Researcher: The target is a DUF3168 domain-containing protein from Xanthomonadaceae.

Target sequence: MGGAPMNSPRATLLSSVEAVLTQITTAAGYLTDVGRTFTREPAPVLGETTDACITVIWTRQERATIAALTHTHRLTTFQVIAKVPVSFSDAQARLDAITTDIETAMNAKQAQFPVGFHCPQYQTAEPLIPPQHTVGWIGVCLTYISHIPIHHPAPSSTEHQP

Starting binder: SLSFEERAEILYEAFQDARRTGKNRYVIQFKYAEFFKNPEDRRFMNKVFENFDELVGMSKEEAFKRLKELEKELS

Here is the predicted structure of the unmutated complex.
Amino acid sequence: MGGAPMNSPRATLLSSVEAVLTQITTAAGYLTDVGRTFTREPAPVLGETTDACITVIWTRQERATIAALTHTHRLTTFQVIAKVPVSFSDAQARLDAITTDIETAMNAKQAQFPVGFHCPQYQTAEPLIPPQHTVGWIGVCLTYISHIPIHHPAPSSTEHQP
Amino acid sequence: SLSFEERAEILYEAFQDARRTGKNRYVIQFKYAEFFKNPEDRRFMNKVFENFDELVGMSKEEAFKRLKELEKELS
């Protein structure tokens, strides 16, 4: 249904980031097709037919760090996380290409985000460490921040004006 | 399928990982997914992570007792 209820600003941020990440395909000029593996599944498993998994989660929300925004926005931290099987002979190169593609895609323009949502800013990239080497993947965790609105407009007003 | 004891050991390691690293519960769940591939194990993992804040601070003995209770709620 195209008329789903309005999500929270945090959910809207994640949906907007999902739209950016799902663009990551070789047909679109990226190094990888990792965008095809995007999932909101909380516990995605690398199976026989899956050569990567990528998702996004928000991890923290705090007072805006820009004075003009303190009454209208919150600084929101989110992480893009990905894993690839180590069984590939080139697993490190694949992970590096995925990381590069995420960085390229997340260099997104303001127009890819709803009014009032600031383009995410890069914070860090770090390895995501598997629990045991026998689990069979290597991963990356990229951290971004964005100032997003405290409140969305009422659900019926986002498509049409009152 | 994993025995209860095997699942509980892995989940306790996940709680310790979260405490040690400070990572968000969903990052931890993402990291540990491959231990819980089959649907029954995944349902148990999901139930456990719904109760994450309660469990993450427990001793091993307390955690195993609570995990057993959660497993029984699913049966």

Modeller: All structures and binding effects here are computed predictions, not laboratory measurements.

Researcher: The first trial puts threonine in place of the binder's Asn24, a loop residue against target Ile57 and Thr59. What happens?

Modeller: The predicted effect is negative. Threonine keeps only Thr59, and binder Lys31 loses its hydrogen bond to the target's Ile129 backbone. A branched side chain may fit this loop less well.

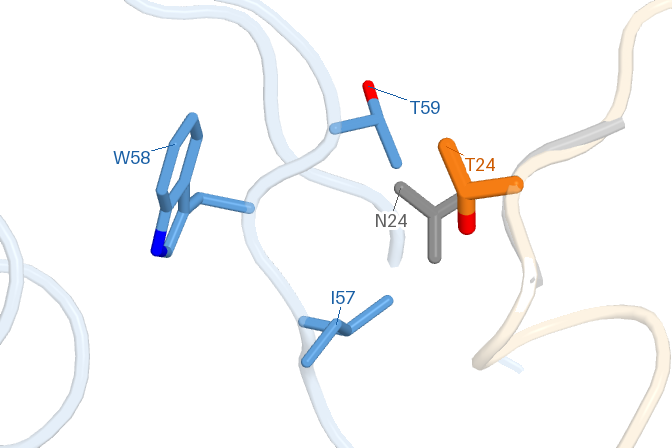
Threonine (orange) in place of Asn24 (gray), with target Ile57, Trp58 and Thr59 (blue). Here and below, any dashes link polar atoms that lie close in one sampled model; the description keeps to bonds found in a majority of the models.

Researcher: Binder Lys31, in helix 2, also rests against target Leu128, Pro131 and Trp137. What about glutamate in its place?

Modeller: Predicted binding is reduced. Glutamate retains only Trp137, while binder Lys23 loses its salt bridge to target Glu126 and binder Glu34 its hydrogen bond to Trp137. Lysine's longer hydrocarbon stem probably suits this nonpolar patch better.

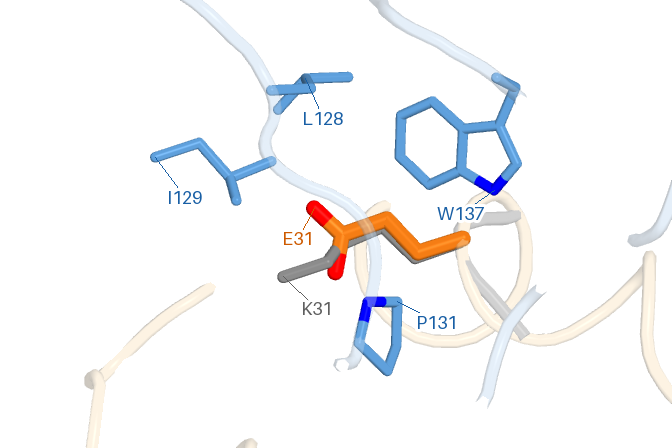
Glutamate in place of Lys31, with target Leu128, Ile129, Pro131 and Trp137.

Researcher: And aspartate in place of that same Lys31?

Modeller: That is expected to hurt badly, and no reliable binding arrangement emerges. Shorter still, aspartate may bring charge to the patch while covering little of it.

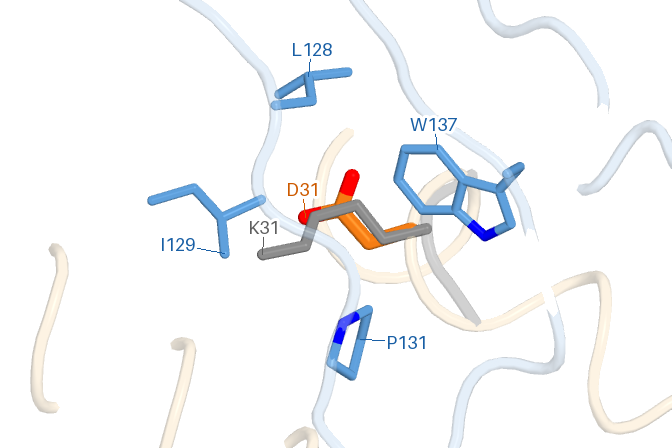
Aspartate in place of Lys31, with target Leu128, Ile129, Pro131 and Trp137.

Researcher: Next come methionine in place of Lys31, glutamate in place of Tyr32, glutamine in place of Glu34 and lysine in place of Arg42.

Modeller: Tyr32 touches target Pro131, and Arg42, in helix 3, grazes target Glu41, Ala43 and Val45. Glu34 lies against target Val45 and Val135, forms a salt bridge with Lys83, and hydrogen-bonds to Trp137 and the Leu46 backbone. The predicted effect is strongly negative, with no dependable pose. Neutralizing Glu34 may contribute, but the mutations cannot be separated.

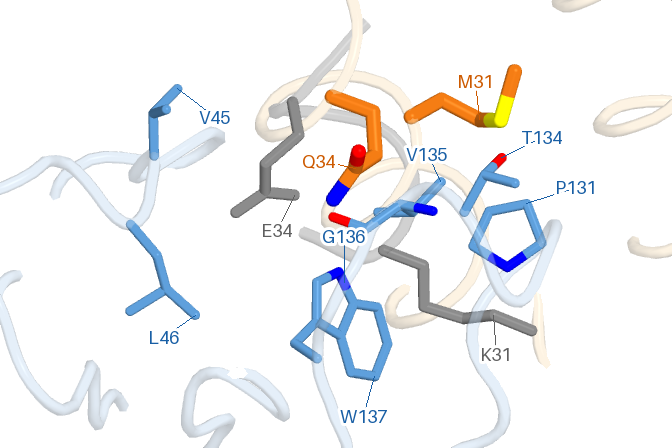
Glutamine in place of Glu34 and methionine in place of Lys31, overlaid on the earlier pose with target Val45, Leu46, Pro131 and Trp137.

Researcher: What about tyrosine in place of Phe30, with alanine in place of Glu34?

Modeller: Phe30, in helix 2, nestles among target Pro44, Thr55, Ile81, Ala82, Lys83 and Leu128, its backbone hydrogen-bonded to Lys83. The pair is predicted to be very damaging, leaving the binder's placement uncertain. Burying a hydroxyl could be costly, as could removing Glu34's polar links.

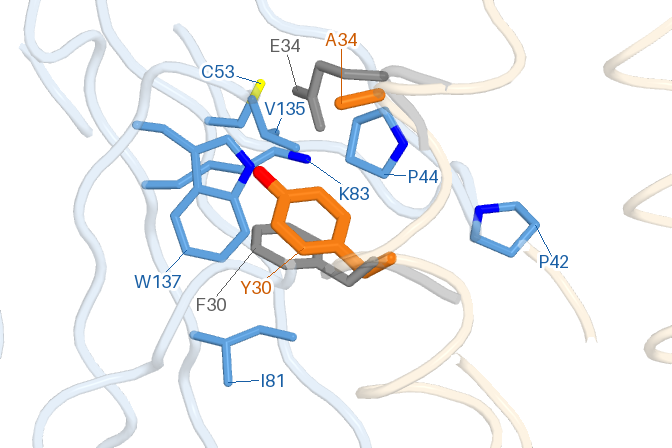
Tyrosine in place of Phe30 and alanine in place of Glu34, overlaid on the earlier pose with target Pro44, Ile81, Lys83 and Trp137.

Researcher: Binder Ala33, in helix 2, meets target Ala43. How does histidine fare in its place?

Modeller: Predicted binding is greatly reduced, and no convincing complex forms. The helix probably sits too close to the target loop to admit a ring.

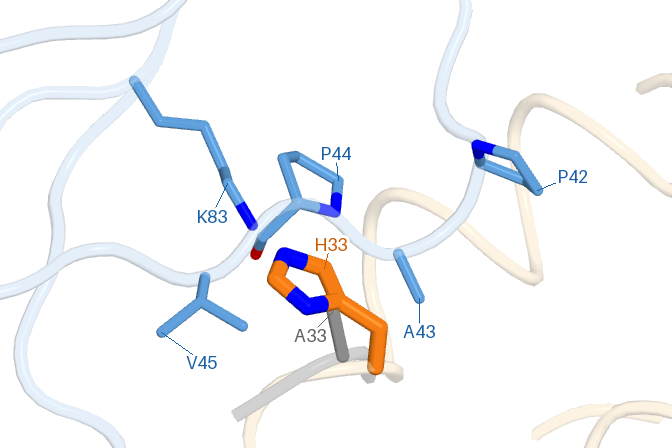
Histidine in place of Ala33, with target Pro42, Ala43, Pro44 and Val45.

Researcher: Now take arginine in place of Lys23, glutamine in place of Asn24, lysine in place of Tyr26 and leucine in place of Phe30.

Modeller: Lys23 pairs with target Glu126, Asn24 and Tyr26 touch target Ile57, and Phe30 fills its pocket. This set is expected to hurt severely, and the pose is unresolved. Leucine may underfill the pocket, though any of these mutations could be responsible.

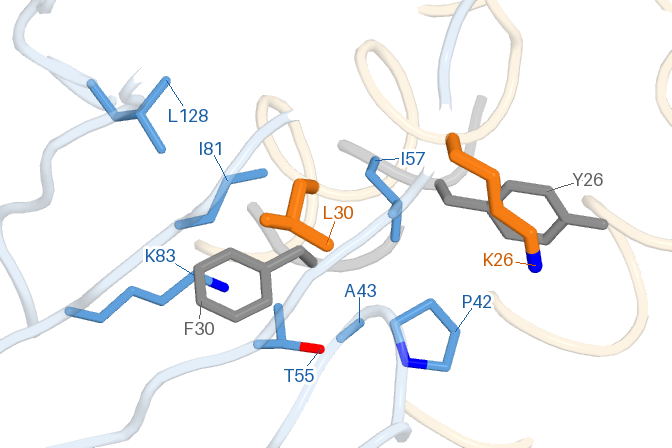
Leucine in place of Phe30 and lysine in place of Tyr26, with target Thr55, Ile57, Ile81 and Leu128.

Researcher: What of histidine in place of Asn46 and aspartate in place of Glu50? Both original residues sit in helix 3, without consistent target contact.

Modeller: Predicted binding is improved, and both enter the working design, until now the starting binder. His46 brushes target Glu41, Pro42 and Ala43, binder Met45 settles against Ala43, and Asp50 makes no lasting contact. Helix 3 may engage this loop better, though neither mutation can take sole credit.

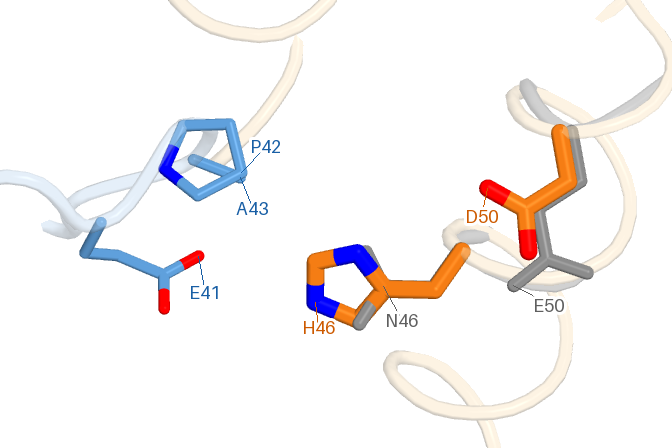
Histidine in place of Asn46 and aspartate in place of Glu50, with target Glu41, Pro42 and Ala43.

Researcher: Next are arginine in place of Gln29, phenylalanine in place of Tyr32, leucine in place of Phe35 and arginine in place of Lys37.

Modeller: Along helix 2, Gln29 touches target Ala43, Tyr32 target Pro131, and Phe35 target Pro131, Gln132 and Val135. Lys37, in the following loop, meets target Val45. The combination is predicted to be advantageous and joins the working design.

Arg29 adds target Pro42, Phe32 and Leu35 rest on Pro131, and Arg37 skims target Val45 and Leu46. Meanwhile, binder Lys31 loses Pro131 and binder Glu34 loses Val135, so the contacts do not readily explain the gain.

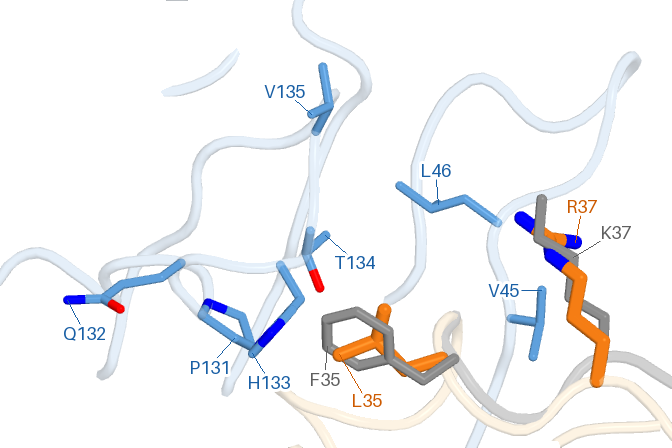
Leucine in place of Phe35 and arginine in place of Lys37, with target Val45, Leu46, Pro131 and Val135.

Researcher: How about glutamate in place of Val27, which touches target Ile57 from helix 2, and aspartate in place of Glu34, the partner of target Lys83?

Modeller: The predicted effect is strongly negative. Asp34 keeps the polar links, and Glu27 trades Ile57 for target Cys141 and a hydrogen bond to target Gln79. Binder Lys31 loses its bond to target Ile129. Charge on a largely nonpolar surface may be costly, or the shorter aspartate may strain the fit.

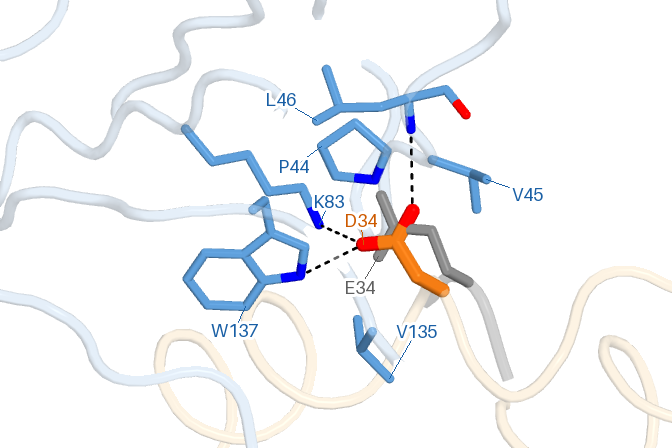
Aspartate in place of Glu34, with target Val45, Leu46, Lys83 and Trp137.

Researcher: And methionine alone in place of Lys31, which now touches target Leu128 and Trp137 and bonds to Ile129?

Modeller: Predicted binding is sharply reduced. Methionine loses that bond but adds target Ile81, Gly139 and a backbone hydrogen bond to Trp137. The binder shifts, taking its Phe30 off Leu128 and its Phe32 and Leu35 off target Pro131. The new contacts apparently fail to repay that disruption.

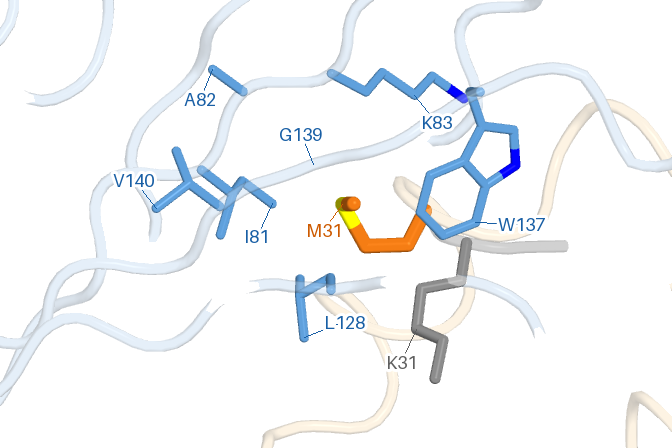
Methionine in place of Lys31, with target Ile81, Leu128, Trp137 and Gly139.

Researcher: Consider valine in place of Glu13, arginine in place of Lys23, leucine in place of Ala33 and alanine in place of Arg37.

Modeller: Glu13, in helix 1, hydrogen-bonds to the target's Gln132 backbone. The others meet target Glu126, Ala43 and, lightly, Val45 and Leu46. The set is predicted to be highly damaging, with no trustworthy pose. Crowding at position 33 would fit the histidine result, but is not isolated here.

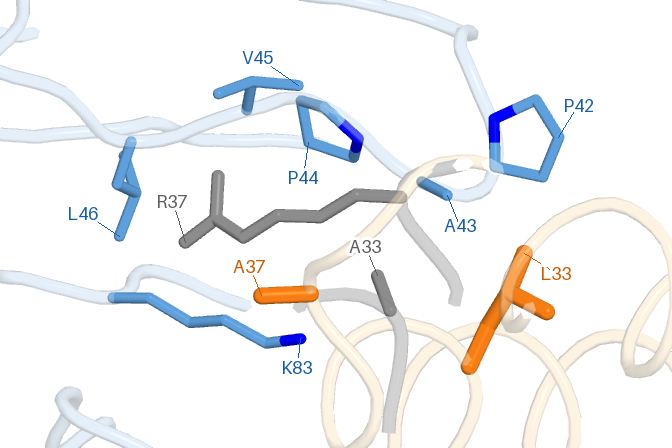
Leucine in place of Ala33 and alanine in place of Arg37, with target Ala43, Val45 and Leu46.

Researcher: What about methionine in place of Ala33, beside target Ala43, and arginine in place of Glu34, beside target Lys83?

Modeller: They are expected to hurt greatly, and the binder finds no clear position. Methionine may crowd the loop, while arginine would bring positive charge toward a lysine.

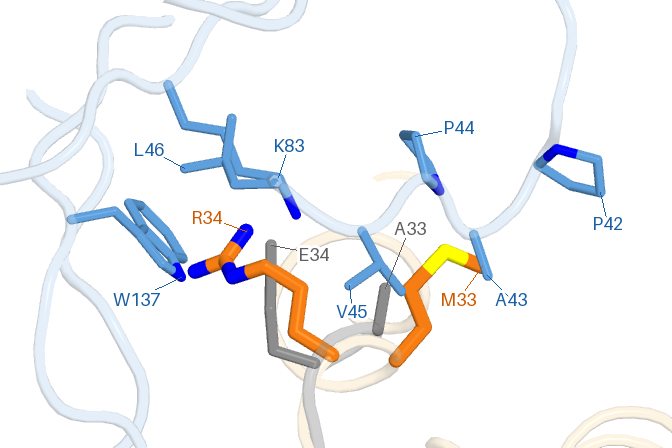
Arginine in place of Glu34 and methionine in place of Ala33, overlaid on the earlier pose with target Ala43, Lys83 and Trp137.

Researcher: And isoleucine in place of Glu34, with methionine in place of Arg37? Both original residues reach target Val45 and Leu46.

Modeller: Predicted binding is far weaker, without a reliable pose. A plausible cause is that isoleucine's side chain can supply neither glutamate's salt bridge nor its hydrogen bonds, although methionine may contribute.

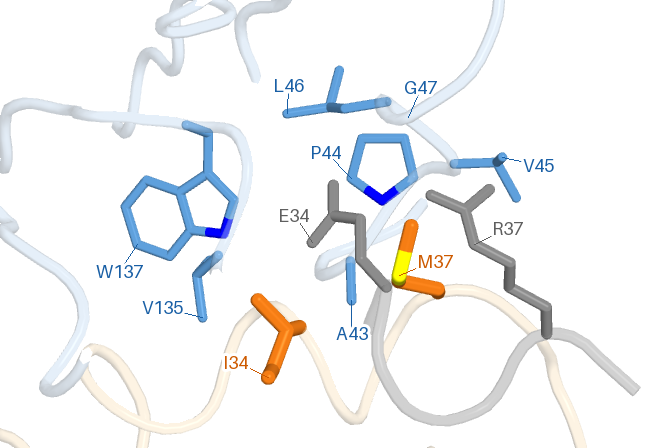
Isoleucine in place of Glu34 and methionine in place of Arg37, with target Val45, Leu46 and Trp137.

Researcher: Suppose methionine in place of Lys31, by target Leu128 and Trp137, comes with tyrosine in place of Phe32, on target Pro131.

Modeller: The pair is predicted to be tolerated, with binding about unchanged, and the working design stays as it is. Both positions keep those contacts, though the bond to target Ile129 goes. Binder Asn24 gains a hydrogen bond to target Gln79, while binder Lys23 loses its salt bridge. Tyrosine seems to offset methionine's penalty, perhaps by preserving the pose, so the Ile129 bond looks dispensable in some settings.

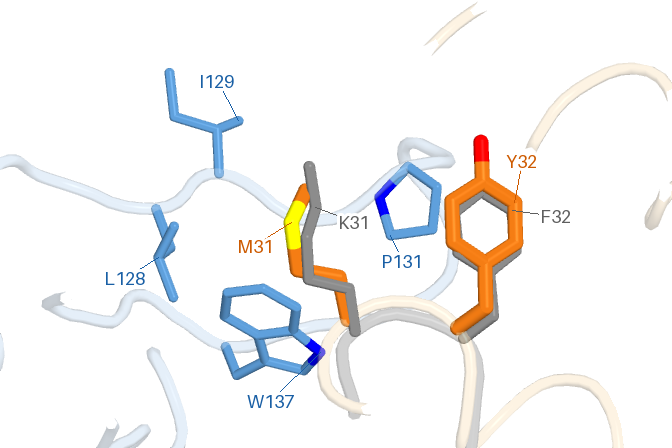
Methionine in place of Lys31 and tyrosine in place of Phe32, with target Leu128, Ile129, Pro131 and Trp137.

Researcher: Next come tryptophan in place of Phe30, isoleucine in place of Leu35, lysine in place of Arg37 and glutamine in place of Arg42.

Modeller: Phe30's pocket now includes target Cys53, Leu35 touches target Pro131, and Arg37 grazes target Val45 and Leu46. Arg42 now forms a salt bridge with target Glu41 and bonds to the Ala43 backbone. The predicted effect is markedly negative.

Trp30 keeps the pocket contacts, Ile35 adds target Val135 and Lys37 rests on Val45. However, Gln42 disengages, and binder Arg29 and Met45 leave Ala43. A looser hold on that loop may be the cause, or the larger ring may fit poorly.

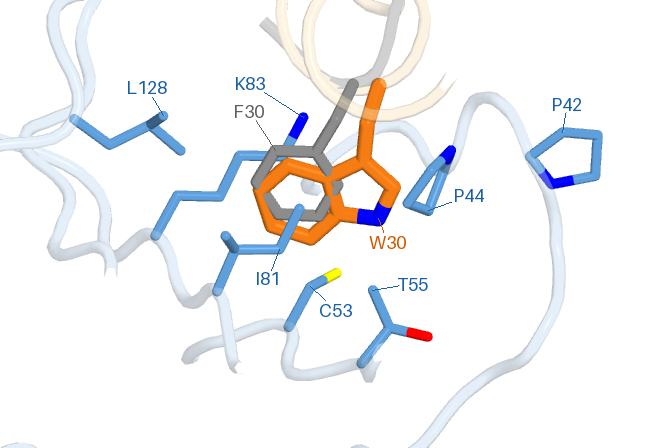
Tryptophan in place of Phe30, with target Pro44, Cys53, Ile81, Lys83 and Leu128.

Researcher: What does glutamine do in place of Tyr26, which lies against target Ile57 from helix 2?

Modeller: It is expected to help, and the working design takes it up. Glutamine also touches Ile57, so the contacts leave the gain unexplained. A flexible polar side chain may simply sit more comfortably here.

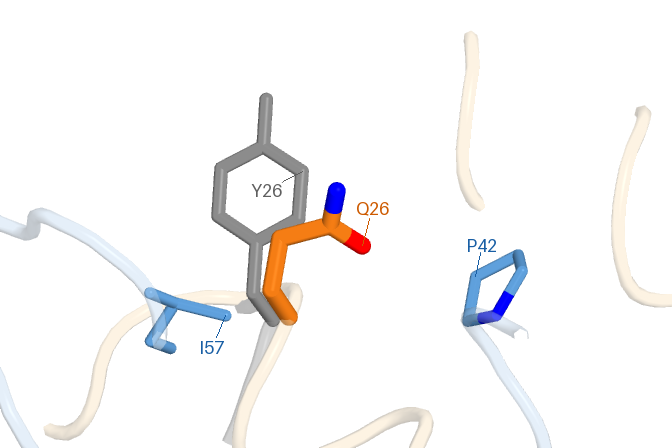
Glutamine in place of Tyr26, with target Pro42 and Ile57.

Researcher: And tyrosine in place of Val27, on target Ile57, with phenylalanine in place of Ala33, on target Ala43?

Modeller: These are predicted to be very damaging, and the docking becomes uncertain. Either ring could keep helix 2 from lying close to the target.

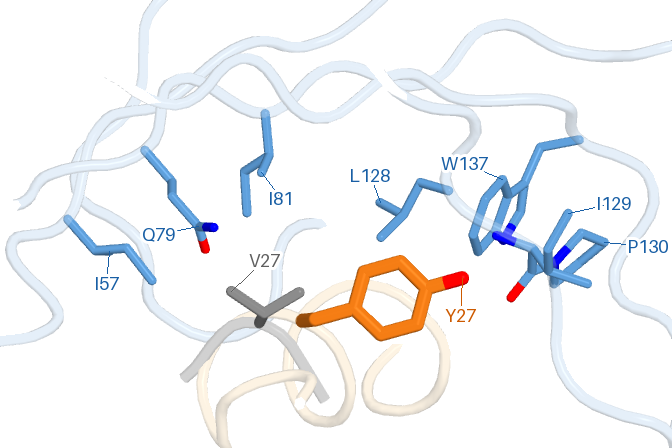
Tyrosine in place of Val27, overlaid on the earlier pose with target Ile57, Gln79, Ile81 and Leu128.

Researcher: What about leucine in place of Arg29, phenylalanine in place of Glu34, leucine in place of Arg37 and methionine in place of Arg42?

Modeller: All the original residues contact the target loop from Glu41 to Leu46. Predicted binding is greatly reduced, with no credible pose. Nonpolar replacements cannot form the salt bridges to target Lys83 and Glu41, which probably contributes.

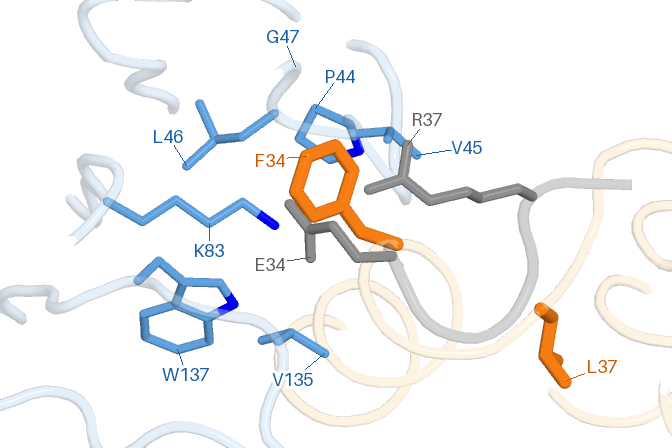
Phenylalanine in place of Glu34 and leucine in place of Arg37, overlaid on the earlier pose with target Val45, Leu46, Lys83 and Trp137.

Researcher: Which design comes out best overall?

Modeller: The one carrying Gln26, Arg29, Phe32, Leu35, Arg37, His46 and Asp50. Its predicted binding is greatly improved over the start, and its interface is modelled with confidence.

Final binder: SLSFEERAEILYEAFQDARRTGKNRQVIRFKFAELFRNPEDRRFMHKVFDNFDELVGMSKEEAFKRLKELEKELS

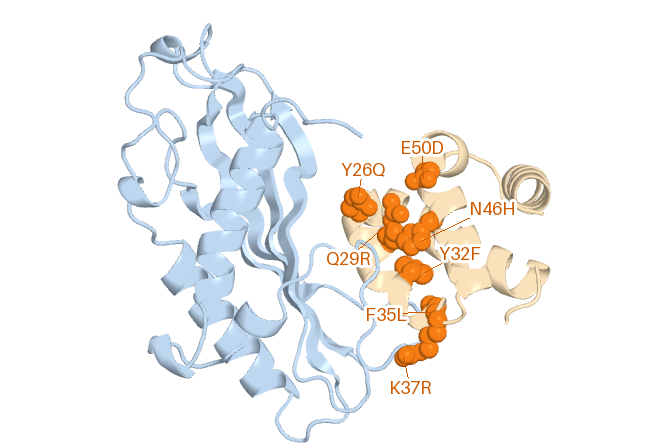
The final complex, with the target pale blue, the binder pale orange and side chains that differ from the start as orange spheres.

Researcher: So what does this target want from a binder?

Modeller: The predictions favor a closely seated helix 2. Binder Phe30 fills the pocket around target Ile81 and Leu128, while binder Glu34 offers a carboxylate to target Lys83, Trp137 and the Leu46 backbone. Every variant replacing either fares much worse, although each carries other mutations too. Position 33 is best kept as small as alanine. Position 31 favors lysine's long stem and hydrogen-bonding tip, with methionine tolerated only alongside Tyr32.

Around that core, the predictions favor binder Asn24, glutamine at 26 and a compact valine at 27 near target Ile57 and Thr59. With support only from grouped mutations, they also favor nonpolar Phe32 and Leu35 on target Pro131, and binder Arg29, Arg37, Arg42 and His46 along the target loop from Glu41 to Val45. They argue against acids at 31, bulk at 33 and loss of the glutamate at 34, and against assuming that more contacts make a better design.